# Mutating an antibody Fv against a RelE/ParE family protein

The target was a plasmid stabilization system protein of the RelE/ParE family, from Bacillota. The site lay mostly on two helical stretches and combined a cluster of aspartates with a hydrophobic patch.

Target sequence: MESKWGYQLTQKADADLDDIVGYIAVELANPKAAPDFVDKLQGAIEEARSFPESGSLVVNEFVPNTEIRKKLVGNYIMYYLPDFDEKMIFVLRIIYGRRNMDEILRQLNV

Starting Fv: VH: QVQLVQSGAEVKKPGSSVKVSCKASGYEFKVHAIHWVRQAPGQGLEWMGIIGVFGGRLYYNQRFKGRVTITADESTSTAYMELSSLRSEDTAVYYCARGLGYSSYIDYWGQGTLVTVSS VL: DIVMTQTPLSLSVTPGQPASISCRSSQSLLYDNGKTYLHWYLQKPGQSPQLLIYKASNRFSGVPDRFSGSGSGTDFTLKISRVEAEDVGVYYCMQSLEKPHTFGQGTKLEIK

Here is the predicted structure of the unmutated complex.
Amino acid sequence: MESKWGYQLTQKADADLDDIVGYIAVELANPKAAPDFVDKLQGAIEEARSFPESGSLVVNEFVPNTEIRKKLVGNYIMYYLPDFDEKMIFVLRIIYGRRNMDEILRQLNV
Amino acid sequence: QVQLVQSGAEVKKPGSSVKVSCKASGYEFKVHAIHWVRQAPGQGLEWMGIIGVFGGRLYYNQRFKGRVTITADESTSTAYMELSSLRSEDTAVYYCARGLGYSSYIDYWGQGTLVTVSS
Amino acid sequence: DIVMTQTPLSLSVTPGQPASISCRSSQSLLYDNGKTYLHWYLQKPGQSPQLLIYKASNRFSGVPDRFSGSGSGTDFTLKISRVEAEDVGVYYCMQSLEKPHTFGQGTKLEIK
């Protein structure tokens, strides 16, 4: 009997999502691609809620506590942190493909 | 054409509740957020809360202290705002409005619903 | 909460003349993604608000090019290069950087 974890987008992840949806729906004028992206993101979040450690660990010397995980969402990567004490998935960022992740991840952690 | 059509005007007594509906059309409902904003007669705009891009993600302005309940029904593309424990100062026009996600700007507004609270 | 302060609160303009409305926020609206979460709305008499400018300087679809927005950080300006009769109404700035989202108190524009 497995209950799904909660989830929450950080303020940065909410801004990332808004920028992505706005880019696809408004700037690219692609009405099908925006809901398809949202569906894929929702699927990735639901999978993490059921299997908190299903995403790949982010192995990075700039993130000394490597509990951050990632999942692919189309051309984007969802970075998330499972919190086992609260049974929460914290979506930290949603970033386009193969950017320099060291710099972005440094901004996520203190 | 993006449209937000709200339910009609209501007259309510203090202490009661009101539920305003907002039917969206012309776009994919789950892709955009719905904000609720009110405007008392002769006054400015007051942001009440938002239901997010996935549905179910919510934020309520703490000024309303749990009197506001925002819901959405994706199958009918309709959002709802319920305000309970009404007071005379809750007399206002209540707007629903579409947002581009959870943290972005409002682009289209409903026509407004006047709620009058009087004894 | 981020406080939004507009000046002036009302203004009376001869048709064809320019108008300028200022909005100041209690903290920076520039986010670390390089975007500024400040927006301008017009509420014409008896109507719902309508979007004019989003993210400080982007003109919304269908908005005449006599409207322009500028500024960054905490200080923002909406300009109308030549005021027309249809521009009468109340102008609001709004921030969407943080929740609750907040509006300025409004600037009423009238024709002399």
């Amino acid at each position: 009997m497995e209950s799904k974890w909660g989830y929450q987008l950080t303020q940065k992840a909410d801004a990332d999502l808004d920028d992505i949806v706005g880019y696809i729906a408004v700037e690219l004028a692609n009405p099908k691609a925006a809901p398809d992206f949202v569906d894929k993101l929702q699927g990735a979040i639901e999978e993490a809620r059921s299997f908190p450690e299903s995403g790949s660990l982010v192995v990075n010397e700039f993130v000394p506590n490597t509990e951050i995980r990632k999942k692919l969402v189309g051309n984007y990567i969802m970075y998330y942190l499972p919190d086992f004490d609260e049974k929460m998935i914290f979506v930290l960022r949603i970033i386009y493909g193969r950017r320099n992740m060291d710099e972005i991840l440094r901004q996520l952690n203190v | 054409q993006v449209q937000l059509v709200q339910s009609g005007a209501e007259v309510k007594k203090p202490g009661s509740s009101v539920k305003v509906s907002c039917k969206a059309s012309g776009y994919e409902f789950k892709v955009h957020a719905i904000h609720w904003v009110r405007q008392a007669p002769g006054q400015g705009l007051e942001w009440m809360g938002i239901i997010g891009v996935f549905g179910g993600r919510l934020y309520y302005n703490q000024r309303f202290k749990g009197r506001v309940t925002i819901t959405a029904d994706e199958s009918t593309s309709t959002a709802y705002m319920e305000l309970s424990s009404l007071r005379s100062e809750d007399t206002a026009v209540y707007y629903c409005a579409r947002g581009l996600g959870y943290s972005s700007y409002i682009d289209y507004w409903g026509q407004g619903t006047l709620v009058t609270v009087s004894s | 909460d981020i406080v939004m302060t507009q000046t002036p609160l009302s203004l009376s303009v001869t048709p064809g003349q320019p108008a300028s409305i200022s909005c100041r926020s209690s903290q920076s609206l520039l986010y670390d993604n390089g975007k500024t979460y400040l927006h301008w709305y017009l509420q014409k008499p008896g109507q719902s608000p309508q979007l004019l400018i989003y993210k400080a300087s982007n003109r919304f679809s269908g908005v005449p090019d006599r409207f322009s927005g500028s500024g960054s950080g905490t200080d923002f300006t909406l300009k109308i290069s030549r005021v027309e009769a249809e521009d009468v109404g109340v102008y609001y700035c709004m921030q969407s950087l943080e929740k609750p989202h907040t509006f300025g108190q409004g600037t009423k524009l009238e024709i002399k």

H: and L: mark the antibody's heavy and light chains, and unprefixed residues belong to the target. Numbering is sequential along each chain. All structures and binding outcomes here were computed, and none was measured.

In the starting model, CDR-H1 rested on A34 and P35, CDR-H2 reached the hydrophobic patch, CDR-H3 hydrogen-bonded to D18, and the light chain covered Q11, K12, A15 and D19. Each mutant was made from, and compared with, the working design, meaning the best one so far.

## 1. H:K30A + H:F54Y

This mutant ranked far worse. H:K30 had formed a salt bridge with D39, and H:F54 had nestled against L17, V38, L41 and I45. No reliable pose emerged, but losing the charge or pushing a hydroxyl into a greasy patch could each have hurt.

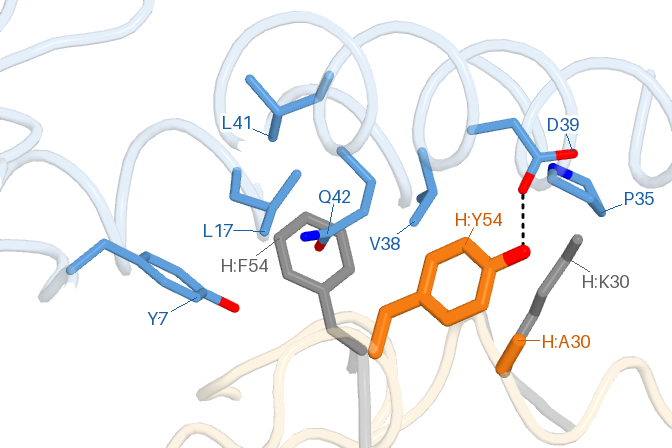
H:F54Y and H:K30A near L17, V38, D39 and L41, with old side chains gray, new ones orange and target residues blue. Dashes in these pictures mark polar contacts in a single prediction; only those that persist from model to model count as bonds in the text.

## 2. H:G101K + H:Y102S

The pair ranked much worse. H:G101 had only grazed D18, while H:Y102 had lain against D14 and made a backbone hydrogen bond to D18. The new placement was uncertain; lysine may have crowded the loop, and serine gave up the aromatic ring.

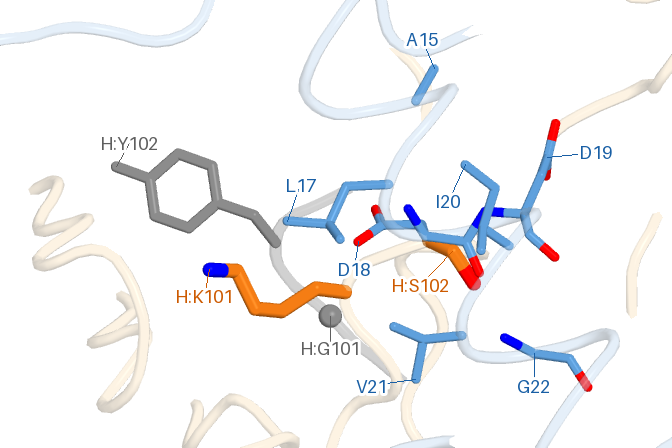
H:Y102S and H:G101K overlaid on the earlier pose, near L17, D18 and V21.

## 3. L:K35H

Histidine ranked about the same, so lysine stayed. The salt bridge from L:K35 to D19 dwindled to a faint contact. The L:K55 bridge to D19 and the packing of H:Y102 on D14 also disappeared, so the contacts did not explain the unchanged ranking.

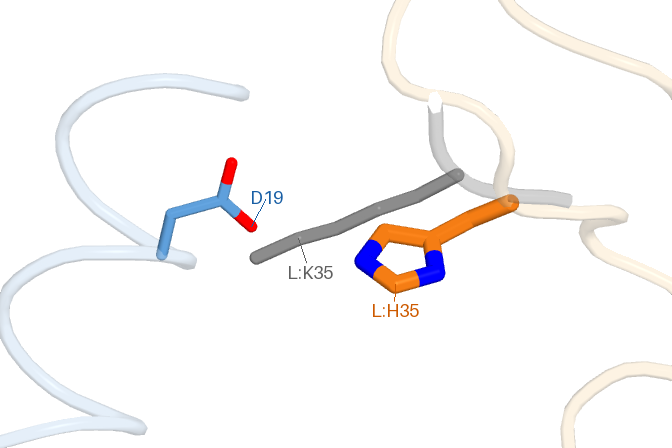
L:K35H beside D19.

## 4. H:G101Y + H:Y102H

These mutations ranked far worse. A large ring replaced the glycine next to D18, and a smaller, more polar one replaced the tyrosine on D14. Crowding was a plausible cause, though there was no trustworthy pose to check.

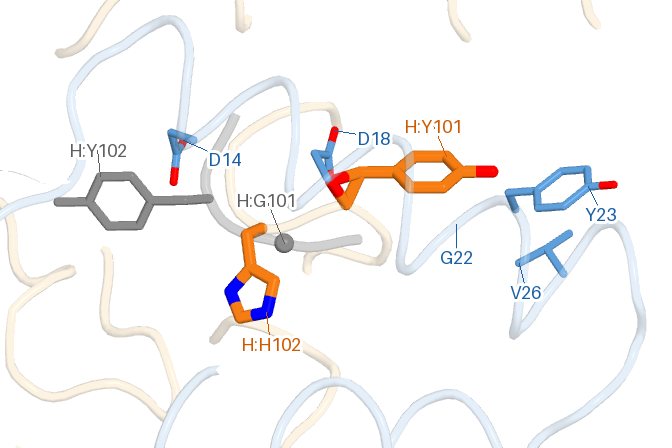
H:Y102H and H:G101Y with D14, D18, G22 and V26.

## 5. H:G52Y

On its own, this mutation ranked far worse. H:G52 had made no steady target contact, and the mutant could not be placed reliably. CDR-H2 may have needed glycine's small size or backbone freedom to present nearby H:F54.

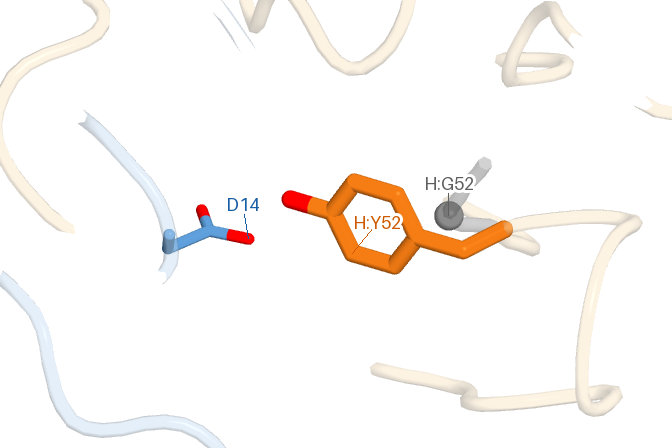
H:G52Y shown with D14.

## 6. H:K30T + H:S103T

The two threonines ranked worse. H:K30 had touched P35 and paired with D39, and H:S103 had made a backbone hydrogen bond to D18. With the pose unresolved, both the lost charge and the added branching in CDR-H3 remained suspects.

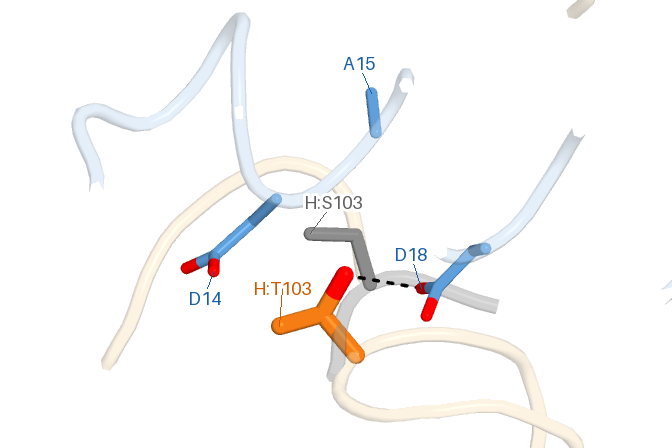
H:S103T near D14, A15 and D18.

## 7. H:K30R + H:V31F + L:K35N

This triple mutant also ranked worse. Arginine kept the charge that had faced D39, but phenylalanine added bulk where H:V31 had met A34 and P35, and asparagine could not form a salt bridge with D19. The new contacts were too uncertain to assign blame.

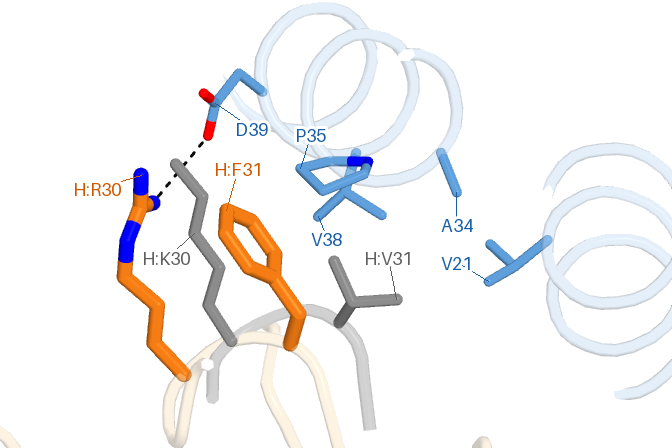
H:V31F and H:K30R near A34, P35 and D39.

## 8. H:V31Y + L:L97T

Together these ranked worse, and no dependable pose resulted. L:L97 had made a backbone hydrogen bond to Q11, which threonine could in principle retain. Tyrosine may have been too large for valine's place against A34 and P35, but it was not tested alone.

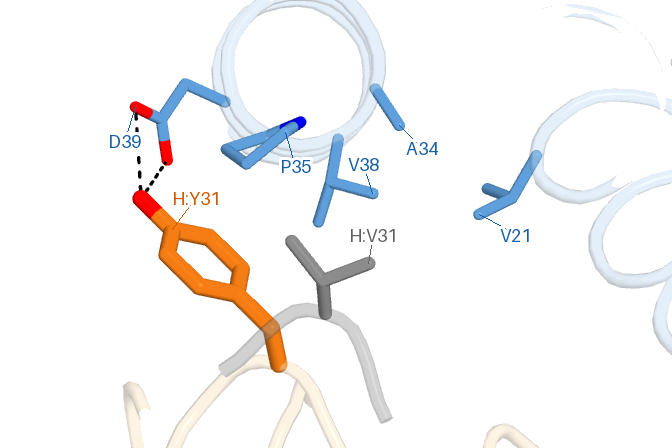
H:V31Y with A34, P35 and V38.

## 9. H:V31I + H:L100I + H:G101L

The combination ranked far worse. H:V31 had sat on A34 and P35, H:L100 had skimmed D18, V21, G22 and V26, and H:G101 had brushed D18. The binding geometry was unclear, although glycine to leucine was the biggest size change and could have distorted the loop.

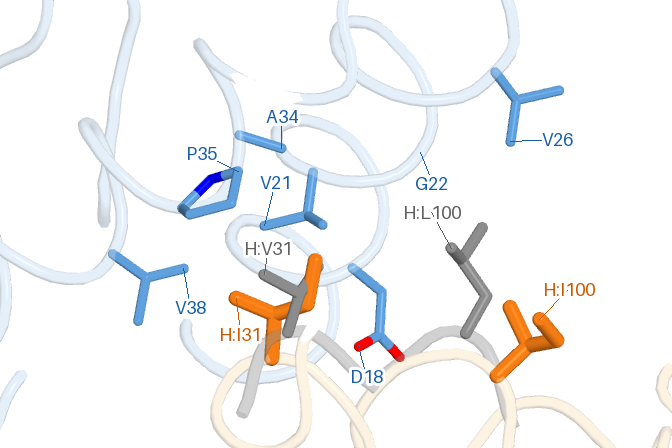
H:V31I and H:L100I near V21, G22, A34 and P35.

## 10. H:G101E

Glutamate alone ranked worse. It put a longer, negatively charged side chain where glycine had bordered the acidic D18. Repulsion or crowding would fit, but the model settled on no clear pose.

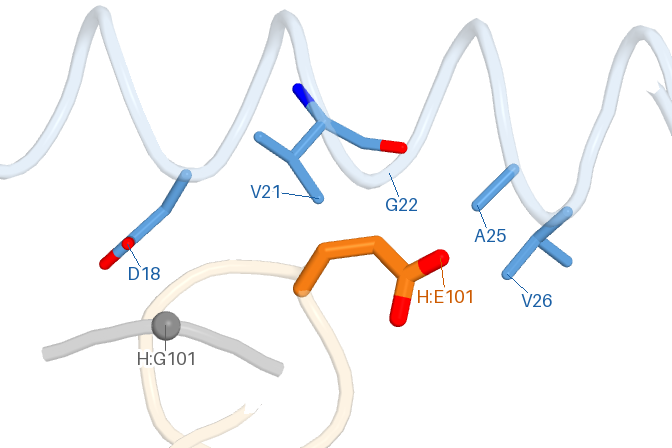
H:G101E overlaid on the earlier pose, with D18, V21 and G22.

## 11. H:L100N + H:Y102H

This mutant ranked far worse, leaving the starting Fv as the working design. The leucine near V21 and V26 and the tyrosine on D14 both gave way to more polar residues. Lost nonpolar surface may have mattered, though the new arrangement was uncertain.

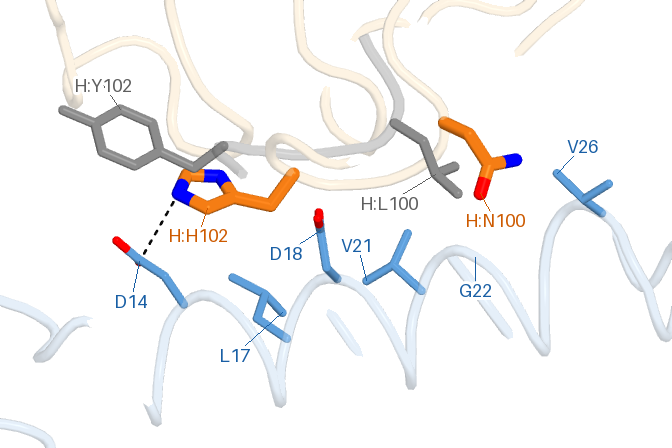
H:Y102H and H:L100N near D14, D18, V21 and V26.

## 12. H:E28D + H:Y102W + L:Y31F

The trio ranked better and became the working design. H:D28 still touched P35. H:W102 kept tyrosine's packing on D14 and backbone bond to D18, and added a hydrogen bond to D14, a natural partner for an indole NH. L:F31 stayed against Q11, K12 and A15 but lost the hydrogen bond to the K12 backbone.

Elsewhere, L:D32 gained packing on K12, H:R57 lost contact with Y7, and L:N33 lost its bond to D19. Tryptophan was a plausible contributor, but no mutant isolated it.

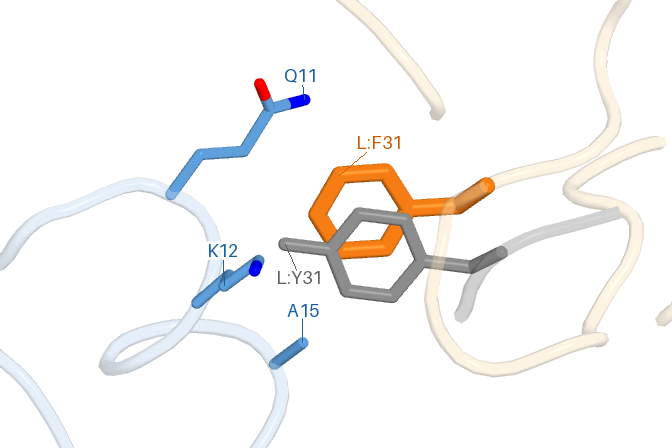
L:Y31F beside Q11, K12 and A15.

## 13. H:K30Y + H:W102N + L:D32W

Against the new working design, this ranked far worse. It removed the positive charge facing D39, the indole on D14 and the acid beside K12. Any of those losses could have contributed, and no convincing pose was found.

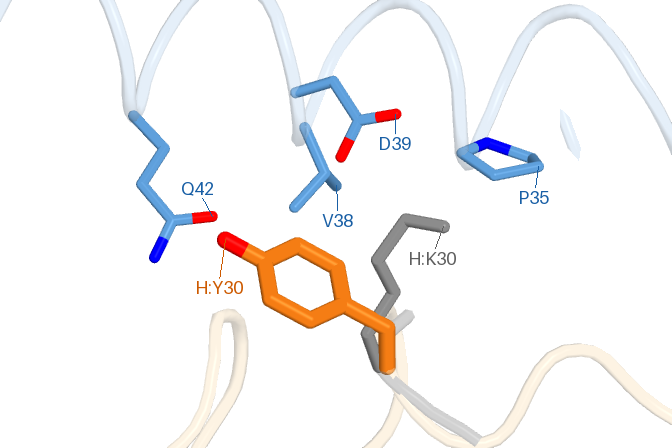
H:K30Y overlaid on the earlier pose, near P35, V38, D39 and Q42.

## 14. H:A33S + L:K35H

This pair ranked better, and both mutations were carried forward. L:H35 replaced the salt bridge to D19 with a hydrogen bond, while neither H:A33 nor H:S33 touched the target steadily. L:K35H had been neutral in mutant 3, so the gain might have reflected an indirect effect of serine or the changed background. The contacts did not settle it.

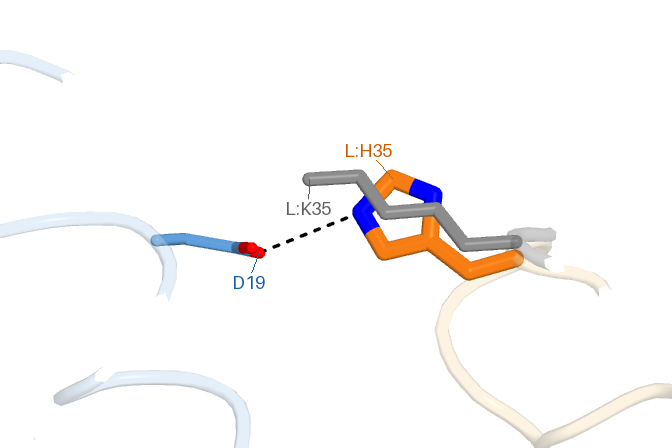
L:K35H shown with D19.

## 15. H:D28L + H:V53G + L:D32G

These three ranked worse and were dropped. H:L28 reached P31 as well as P35, but the glycines removed the packing of H:V53 on V38 and the salt bridge from L:D32 to K12. H:K30 also slipped off P35. The losses probably outweighed the added contact.

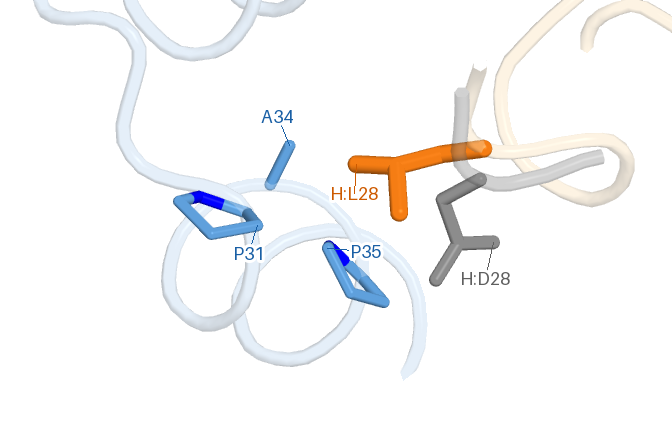
H:D28L near P31, A34 and P35.

## 16. H:G101A

Alanine ranked better and was kept. Where glycine had hardly met D18, H:A101 made a backbone hydrogen bond to it and packed against L17 and V21. Neighbouring H:L100 also settled onto D18. A methyl group apparently filled a small hydrophobic gap, which would fit the poorer ranking of every mutant with a larger residue here.

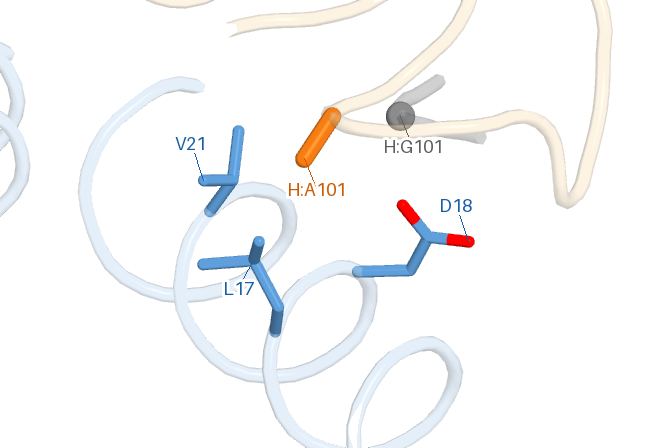
H:G101A with L17, D18 and V21.

## The final design and what the target wants

Mutant 16 was the best overall and ranked far better than the start, with a confidently predicted interface. It carried H:E28D + H:A33S + H:G101A + H:Y102W + L:Y31F + L:K35H.

Final Fv: VH: QVQLVQSGAEVKKPGSSVKVSCKASGYDFKVHSIHWVRQAPGQGLEWMGIIGVFGGRLYYNQRFKGRVTITADESTSTAYMELSSLRSEDTAVYYCARGLAWSSYIDYWGQGTLVTVSS VL: DIVMTQTPLSLSVTPGQPASISCRSSQSLLFDNGHTYLHWYLQKPGQSPQLLIYKASNRFSGVPDRFSGSGSGTDFTLKISRVEAEDVGVYYCMQSLEKPHTFGQGTKLEIK

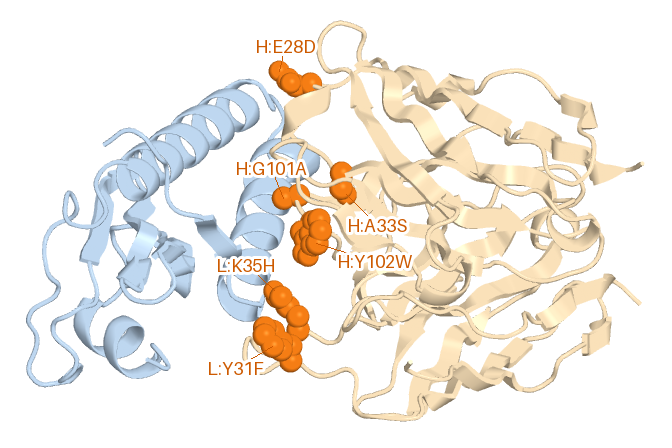
The final complex, with the target pale blue, the binder pale orange and side chains that differ from the start as orange spheres.

The predictions favored a CDR-H3 that held D18 through backbone hydrogen bonds from H:A101 to H:S104. Alanine against L17 and V21 was the only gain traced to a single mutation. A large aromatic at H:102 appeared to suit D14, although tryptophan's extra hydrogen bond was absent from the final model.

Around that core, the favored design matched nonpolar side chains to the helices: H:V31 on A34 and P35, H:V53 on V38, H:F54 on L41, Q42 and I45, and L:F31 on Q11, K12 and A15. Opposite charges paired H:K30 with D39, H:R57 with D14, L:D32 with K12 and L:K55 with D19, while L:35 accepted lysine or histidine.

The predictions disfavored tyrosine at H:52 and glutamate at H:101. On the weaker evidence of combined mutations, they also argued against other large residues at H:101, aromatics at H:31, smaller polar residues at H:102, and replacing H:K30 or H:F54.